Biochemist: Which surface of the target, a metal-binding protein, does this nanobody cover? Here are the sequences, each numbered sequentially, without antibody numbering.

Target: MTVLGDRVQKEELLHLHMLFIHVRKYYETITNEEIPTERYNSLHISPVHIHKNKKSHKEAILVLGQEIVDHIGRKPAMLSFSHEMSTPSEIAVEN

Starting nanobody: EVQLVESGGGVVQPGGSLRLSCVASRITSSLNAMAWYRQTPGNQRDWLATIDSYGETYYADSVKGRFTVSRDNAKNTVYLQMNSLRPEDTALYYCRDLILDYWGQGTLVTVSS

The two are predicted to dock like this:
């Protein structure tokens, strides 16, 4: 990969930023959980801020993505409900 | 590895002013988007202000008009100018690198007569 990252169009970054917002919303809807995105919120940027530069949107995407991944990897609400039926050796008990 | 150190806290009377500093060390280029938070005992840390990599600033309603965040990239430092201080501004004040998720150790501000 060359330095083509500098040639990524701002419109593409705005679409990716919006996609991550929709991923968060979709996850919250199907799980009835709220993903805590406190760092992302503190950046005070959203996809509708079309005047902000590409770097700001790239940083927002990375932070939002990380916060989504951190939450999803923790323990899904549906997983905690349904895993009563699983063998204990798989996940829930360290011995 | 980035290290953040806050300073400038102290005791001040109501209506007074303080300027906090947050110095970042061990960075190789410029500061990331940085934010100030405060915490009172028994409560979560509250966001106060953000300054992004390009110098745009944002404020919580509770401090808008009284607090000003700024940056000096040559010194790898972010400042929080606090004016018209009130007893409810008494807290431990933290800076945070929003991209790397590093916190400073905090500096205490006490507003009392």

Structural biologist: A largely helical patch of the target, including E38, R39, S42, L43, K55 and E59, plus loop residues H44, K52 and N53. Every structure and outcome here is computed, and no binding has been measured.

Biochemist: The opening round is Y54S/E56N/R96P. In the binder's CDR2, Y54 rests against target N53 and K55, and E56 pairs with target K52. CDR3's R96 forms a salt bridge with target E38. Should I expect binding to change?

Structural biologist: Yes, for the worse, and the prediction finds no reliable pose. Removing two salt bridges could explain that, though the edits can't be separated.

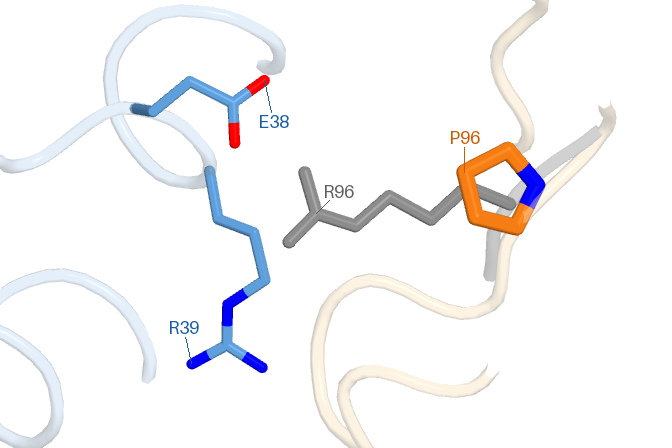
R96P overlaid on the parent pose near target E38 and R39, with the old side chain gray, the new orange and the target blue. Here and below, any dashes link polar atoms that lie close in one sampled model; only those that persist from model to model count as bonds in the text.

Biochemist: How does D52K/R96Y affect affinity? CDR2's D52 grazes target S56, while R96 lies against target R39 as it pairs with E38.

Structural biologist: Predicted affinity decreases, and the placement is uncertain. Tyrosine cannot replace the charge pairing, and the new lysine may repel the target's lysines.

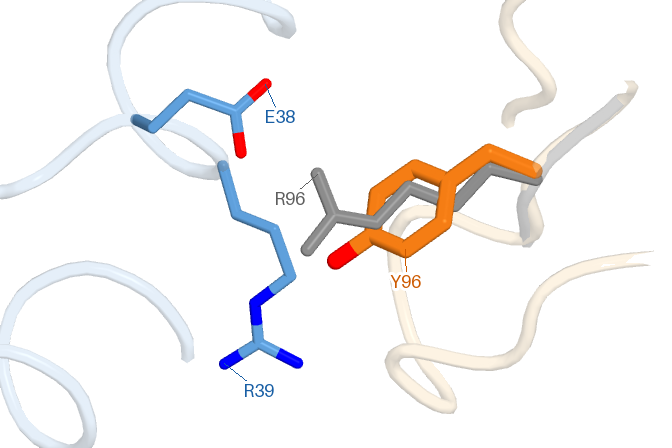
R96Y overlaid on the parent pose beside target E38 and R39.

Biochemist: CDR1's A33 just reaches target L43, and CDR3's I99 leans on target E59. Say I claim A33K/I99A binds better. Do you agree?

Structural biologist: I disagree; it is predicted to bind worse, with no dependable pose. Lysine may crowd target L43, and alanine offers little packing surface.

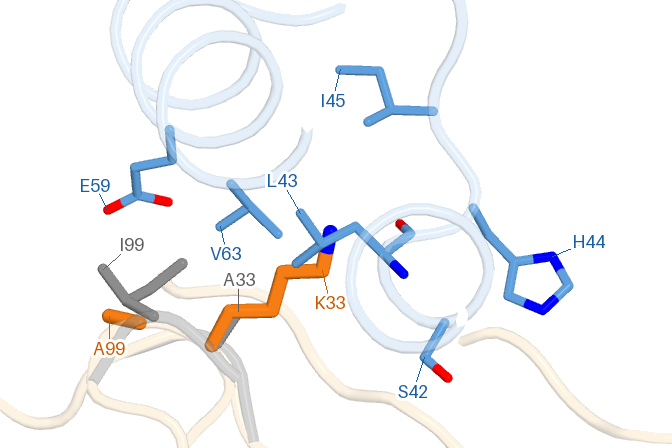
A33K/I99A overlaid on the parent pose near target L43, E59 and V63.

Biochemist: CDR2's Y58 sits against target H44 and hydrogen-bonds to target K52; CDR3's L100 brushes target R39. Does Y58K/L100W outperform the parent sequence?

Structural biologist: It underperforms in the prediction and doesn't settle on the target. Trading a ring for a positive charge beside target K52 looks unfavorable, although the bulky tryptophan could contribute.

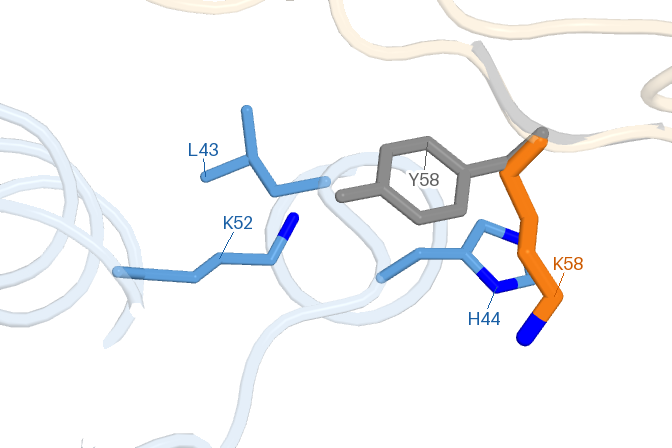
Y58K overlaid on the parent pose near target H44 and K52.

Biochemist: Would D52N/L98R/I99F hurt the grip? Binder D52 skims target S56, CDR3's L98 covers target S42 and L43, and I99 meets target E59.

Structural biologist: Yes, binding is predicted to weaken, leaving no trustworthy pose. I suspect the arginine, which puts charge on a leucine contact near target R39, but it isn't tested alone.

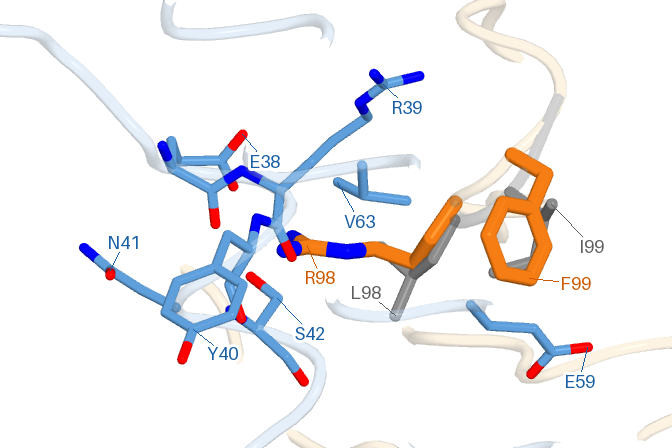
L98R/I99F overlaid on the parent pose near target R39, S42 and E59.

Biochemist: Should I expect A33T/Y54D to leave binding intact? Binder A33 hardly reaches target L43, and Y54 lies on target N53 and K55.

Structural biologist: Expect a large change for the better; this becomes the parent sequence. Binder T33 packs against target L43 and hydrogen-bonds to E59, while binder D54 hydrogen-bonds to target N53. Threonine's methyl and hydroxyl seem suited to those mixed neighbors, and aspartate to a lysine-rich region. The two edits share the credit.

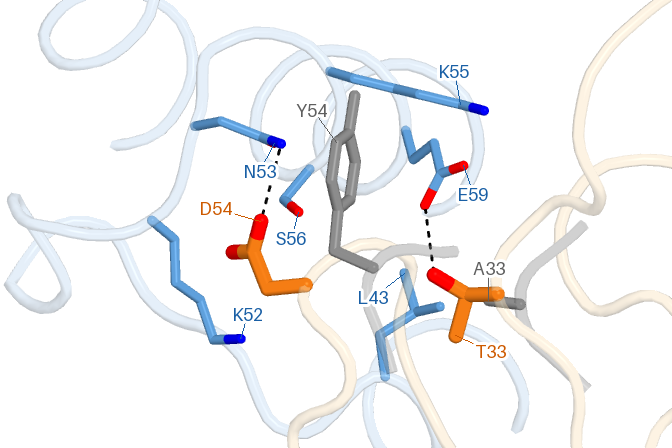
A33T/Y54D with target L43, N53, K55 and E59.

Biochemist: How would you evaluate Y58F/I99F/D101N? Binder Y58 contacts target H44 and K52, and I99 contacts target E59 and, through a backbone hydrogen bond, R39. CDR3's D101 forms a salt bridge with that arginine.

Structural biologist: Predicted affinity increases, so all three edits carry forward. Binder F58 keeps the H44 contact without the hydrogen bond, F99 additionally reaches target L62, and N101 stays against R39 without the salt bridge. Backbone hydrogen bonds also appear from binder S30 and L31 to target K55, and from T33 to target E59. Extra packing and a better-seated CDR1 may outweigh the losses. Evidently I99F, also present in round five, can be accommodated.

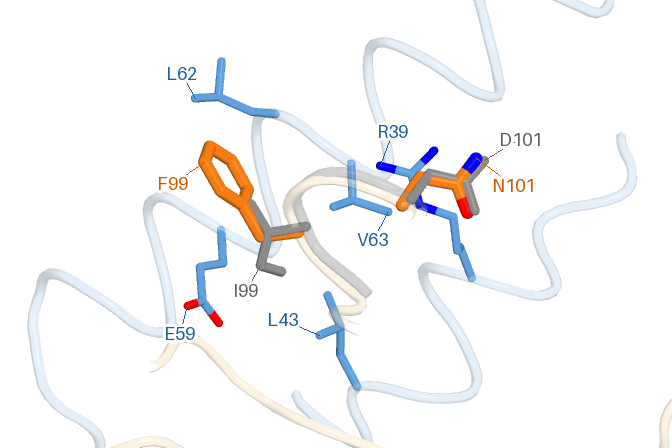
I99F/D101N with target R39, E59 and L62.

Biochemist: Binder T33 now engages target L43 and E59, and D54 bonds to target N53. Would you agree that T33V/D54A binds better?

Structural biologist: No, it is predicted to bind far worse, without a credible pose. Valine keeps threonine's shape but lacks its hydroxyl, and alanine cannot bond through its side chain. Either polar group, or both, may matter.

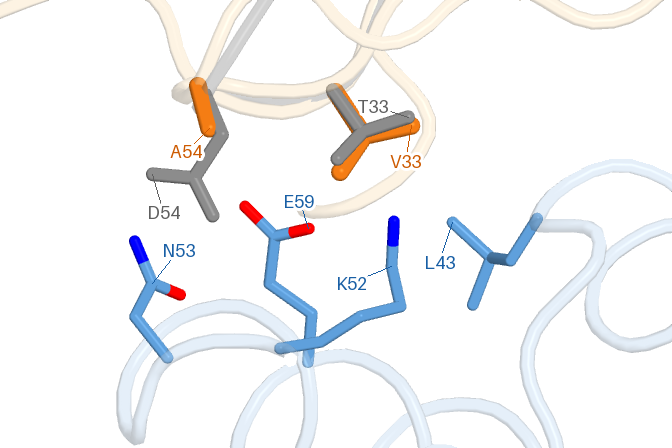
T33V/D54A overlaid on the parent pose near target L43, N53 and E59.

Biochemist: Is it fair to say T33N/E56Q outperforms the parent sequence? Binder T33 has those same partners, and E56 pairs with target K52.

Structural biologist: No, it falls far short in the prediction. Binder N33 still touches target L43 but loses the bonds to E59, and Q56 makes only a hydrogen bond to target K52. CDR1 also loses its bonds to target K55. Polarity alone may not replace threonine's geometry or glutamate's charge.

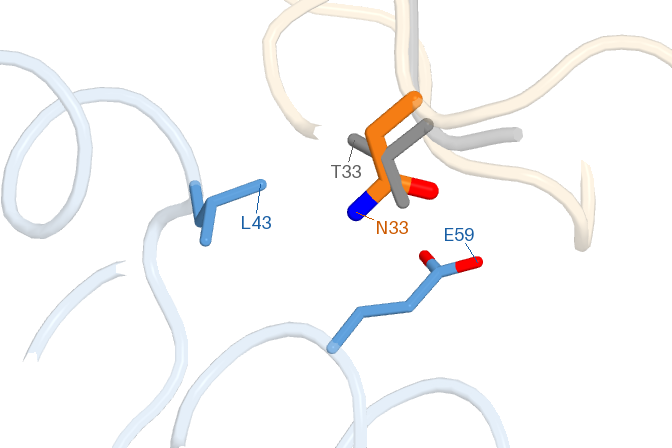
T33N with target L43 and E59.

Biochemist: CDR2's S53 hydrogen-bonds to target N53. Would S53K hurt the grip?

Structural biologist: Yes, predicted binding weakens greatly. The lysine finds no lasting partner, and binder S30 and L31 let go of target K55. A long, positive side chain probably fits poorly between the target's lysines.

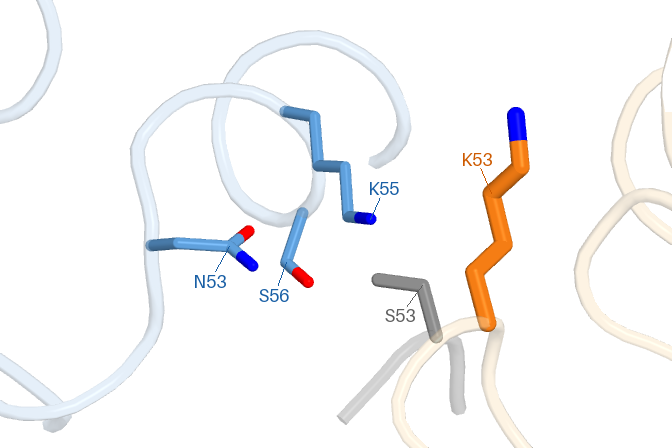
S53K with target N53, K55 and S56.

Biochemist: Should I expect F58V/R96P/N101T to change binding? Binder F58 rests on target H44, R96 pairs with target E38, and N101 lies against target R39.

Structural biologist: Yes, it is predicted to be much worse, and the pose is unreliable. A ring contact and a salt bridge are removed together, so the blame can't be assigned.

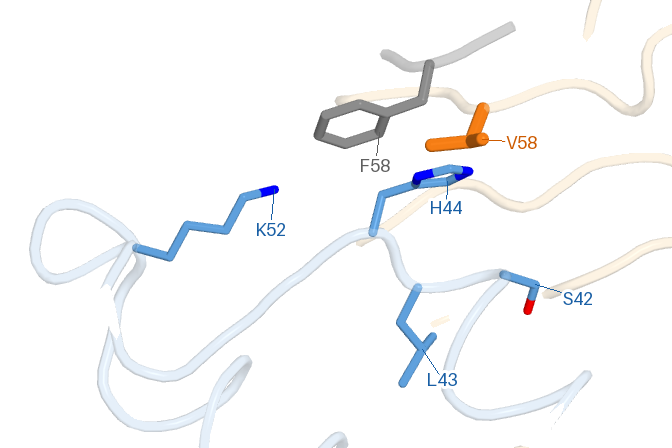
F58V with target L43, H44 and K52.

Biochemist: What does T50S/D52R/S53F do to affinity? In CDR2, T50 bonds to the backbone of target S42, D52 now forms a salt bridge with target K52, and S53 bonds to target N53.

Structural biologist: Predicted affinity drops sharply. Binder S50 keeps its bond, R52 bonds to the backbone of target L43 and H44, and F53 packs against target K55 and E59. But the arginine sits close to target K52, and CDR1's bonds to K55 disappear. The new contacts apparently cannot offset repulsion and lost anchoring.

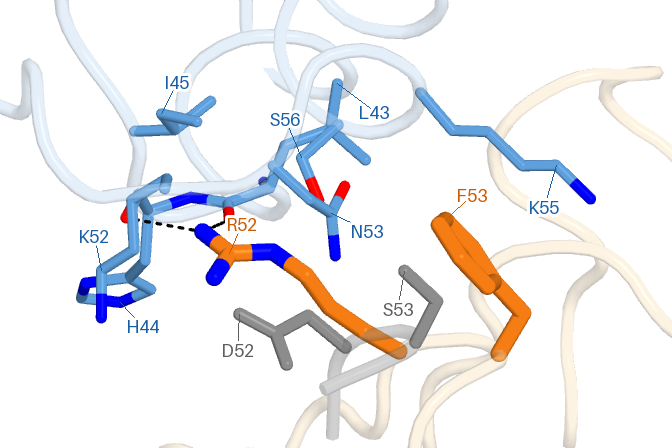
D52R/S53F with target L43, H44, K52 and K55.

Biochemist: CDR1's S30 bonds to target K55, binder E56 pairs with target K52, and L98 covers target S42 and L43, with a backbone bond to R39. Suppose I claim S30G/E56D/L98R is the better binder.

Structural biologist: I'd disagree: it is predicted to be far worse, with no convincing placement. Glycine removes a hydroxyl, aspartate shortens the acid's reach, and arginine again replaces a nonpolar contact. Any could contribute.

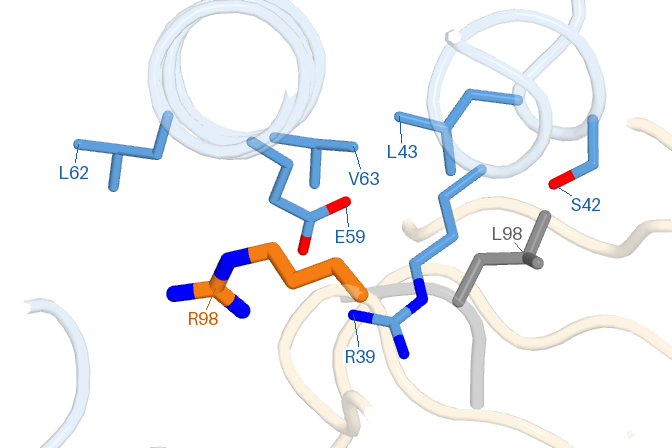
L98R with target R39, S42 and L43.

Biochemist: Does R96P alone outperform the parent sequence? Binder R96 pairs with target E38 but also lies against the like-charged R39.

Structural biologist: No, it underperforms badly in the prediction. Proline makes no stable contact, and binder Y37, L31 and D54 lose their bonds to target E38, K55 and N53, respectively. Binder N32 gains packing on target K55, and L98 on R39, without compensating. The salt bridge seems worth the nearby repulsion, though proline may also distort CDR3.

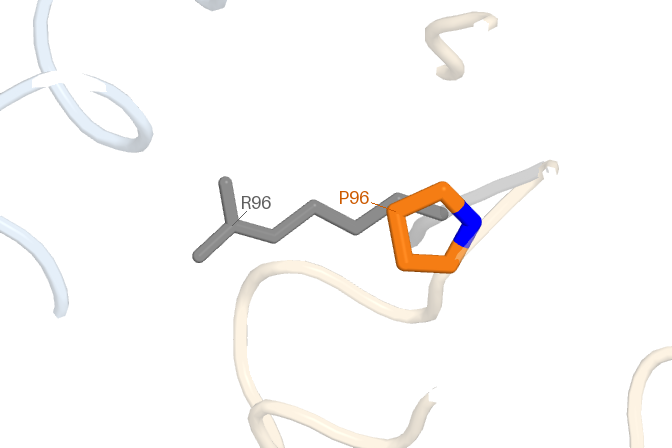
R96P, with the old binder overlaid on the new pose and no target residue near enough to draw.

Biochemist: Would S29F/N32H/F58G hurt the grip? In CDR1, S29 has no persistent contact and N32 grazes target K55 and E59. Binder F58 lies on target H44.

Structural biologist: Yes, predicted binding is much weaker, and no clear pose emerges. Losing the ring against H44 is a plausible cause, though the CDR1 edits confound it.

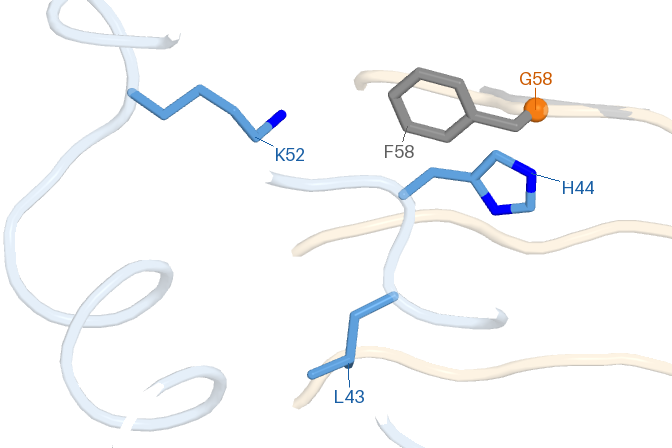
F58G overlaid on the parent pose near target H44 and K52.

Biochemist: Binder N101 rests against target R39. Should I expect N101L to leave binding intact?

Structural biologist: No, expect a large change for the worse, with the pose in doubt. Aspartate and asparagine both sit here in modelled complexes, so a small polar group probably suits the arginine better than a hydrocarbon does.

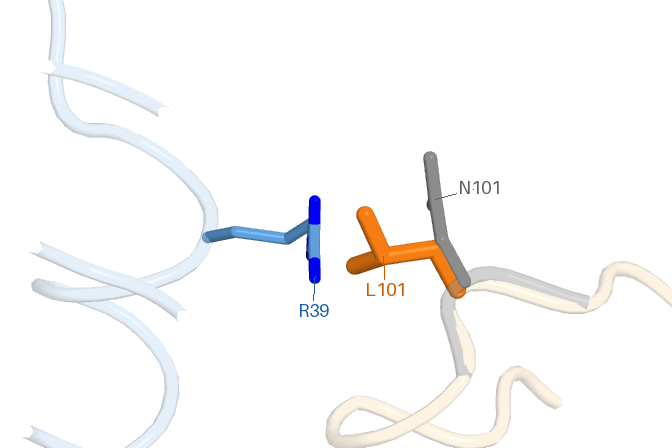
N101L overlaid on the parent pose beside target R39.

Biochemist: How would you evaluate F99L? Binder F99 packs against target E59 and L62 and makes a backbone bond to R39.

Structural biologist: Predicted affinity increases, and this becomes the parent sequence. Leucine keeps both packing partners, and binder S53 now packs on target K55. However, the bond to R39 goes, as do binder S30's backbone bond to K55 and framework W47's contact with target S42. Leucine may fit more comfortably, but the contacts don't explain the gain.

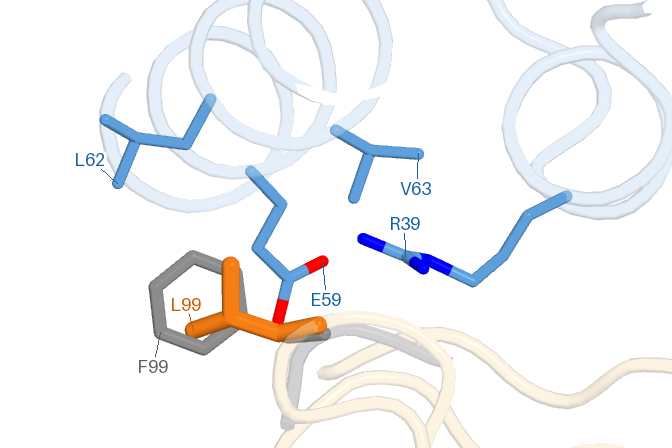
F99L with target R39, E59, L62 and V63.

Biochemist: Binder N32 only brushes target K55 and E59, and D52 pairs with target K52. Would you agree that N32R/D52S binds better?

Structural biologist: No, it is predicted to bind far worse. Binder R32 remains peripheral, and S52 scarcely reaches target K52. Binder S53 gains a bond to target S56, and L99 a backbone bond to R39. Those probably cannot offset the lost salt bridge, though the added positive charge may hurt too.

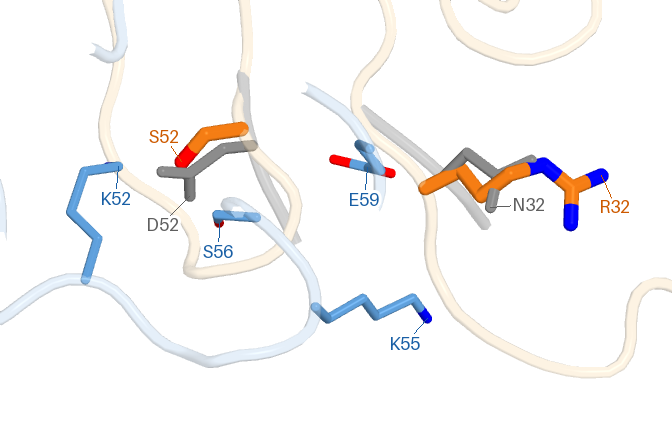
N32R/D52S with target K52, K55, S56 and E59.

Biochemist: Which design comes out best overall?

Structural biologist: The one carrying A33T/Y54D/Y58F/I99L/D101N. It is predicted to bind far better than the start, with a confidently modelled interface.

Final nanobody: EVQLVESGGGVVQPGGSLRLSCVASRITSSLNTMAWYRQTPGNQRDWLATIDSDGETFYADSVKGRFTVSRDNAKNTVYLQMNSLRPEDTALYYCRDLLLNYWGQGTLVTVSS

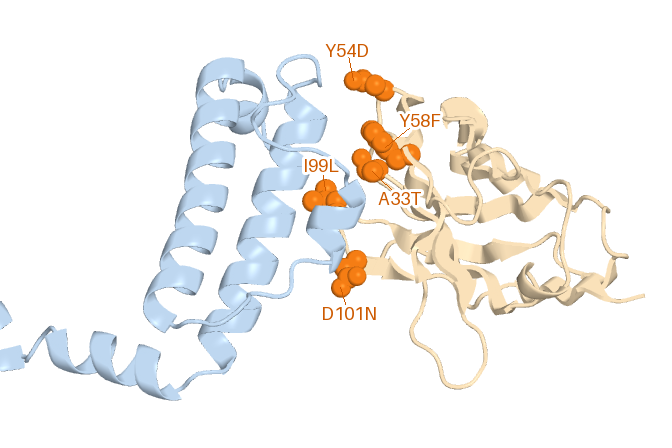
The final complex, with the target pale blue, the binder pale orange and side chains that differ from the start as orange spheres.

Biochemist: So what does this target want from a binder?

Structural biologist: The predictions favor an acidic CDR2, with D52 and E56 pairing with target K52, D54 bonding to target N53, and a small serine at binder position 53. In CDR1, they favor T33 bridging target L43 and E59, with S30 and L31 holding target K55. Binder F58 and W47 supply rings against target H44, while the unvaried Y37 bonds to target E38 and S42. In CDR3, they favor R96 for target E38, leucines at 98 and 99 for target L43 and L62, and a small polar residue at 101 beside target R39.

Single edits argue against lysine at binder position 53, proline at 96 and leucine at 101. Combined edits suggest, less firmly, avoiding positive charge at binder positions 52 and 98, and giving up neither the hydroxyl at 33 nor the ring at 58.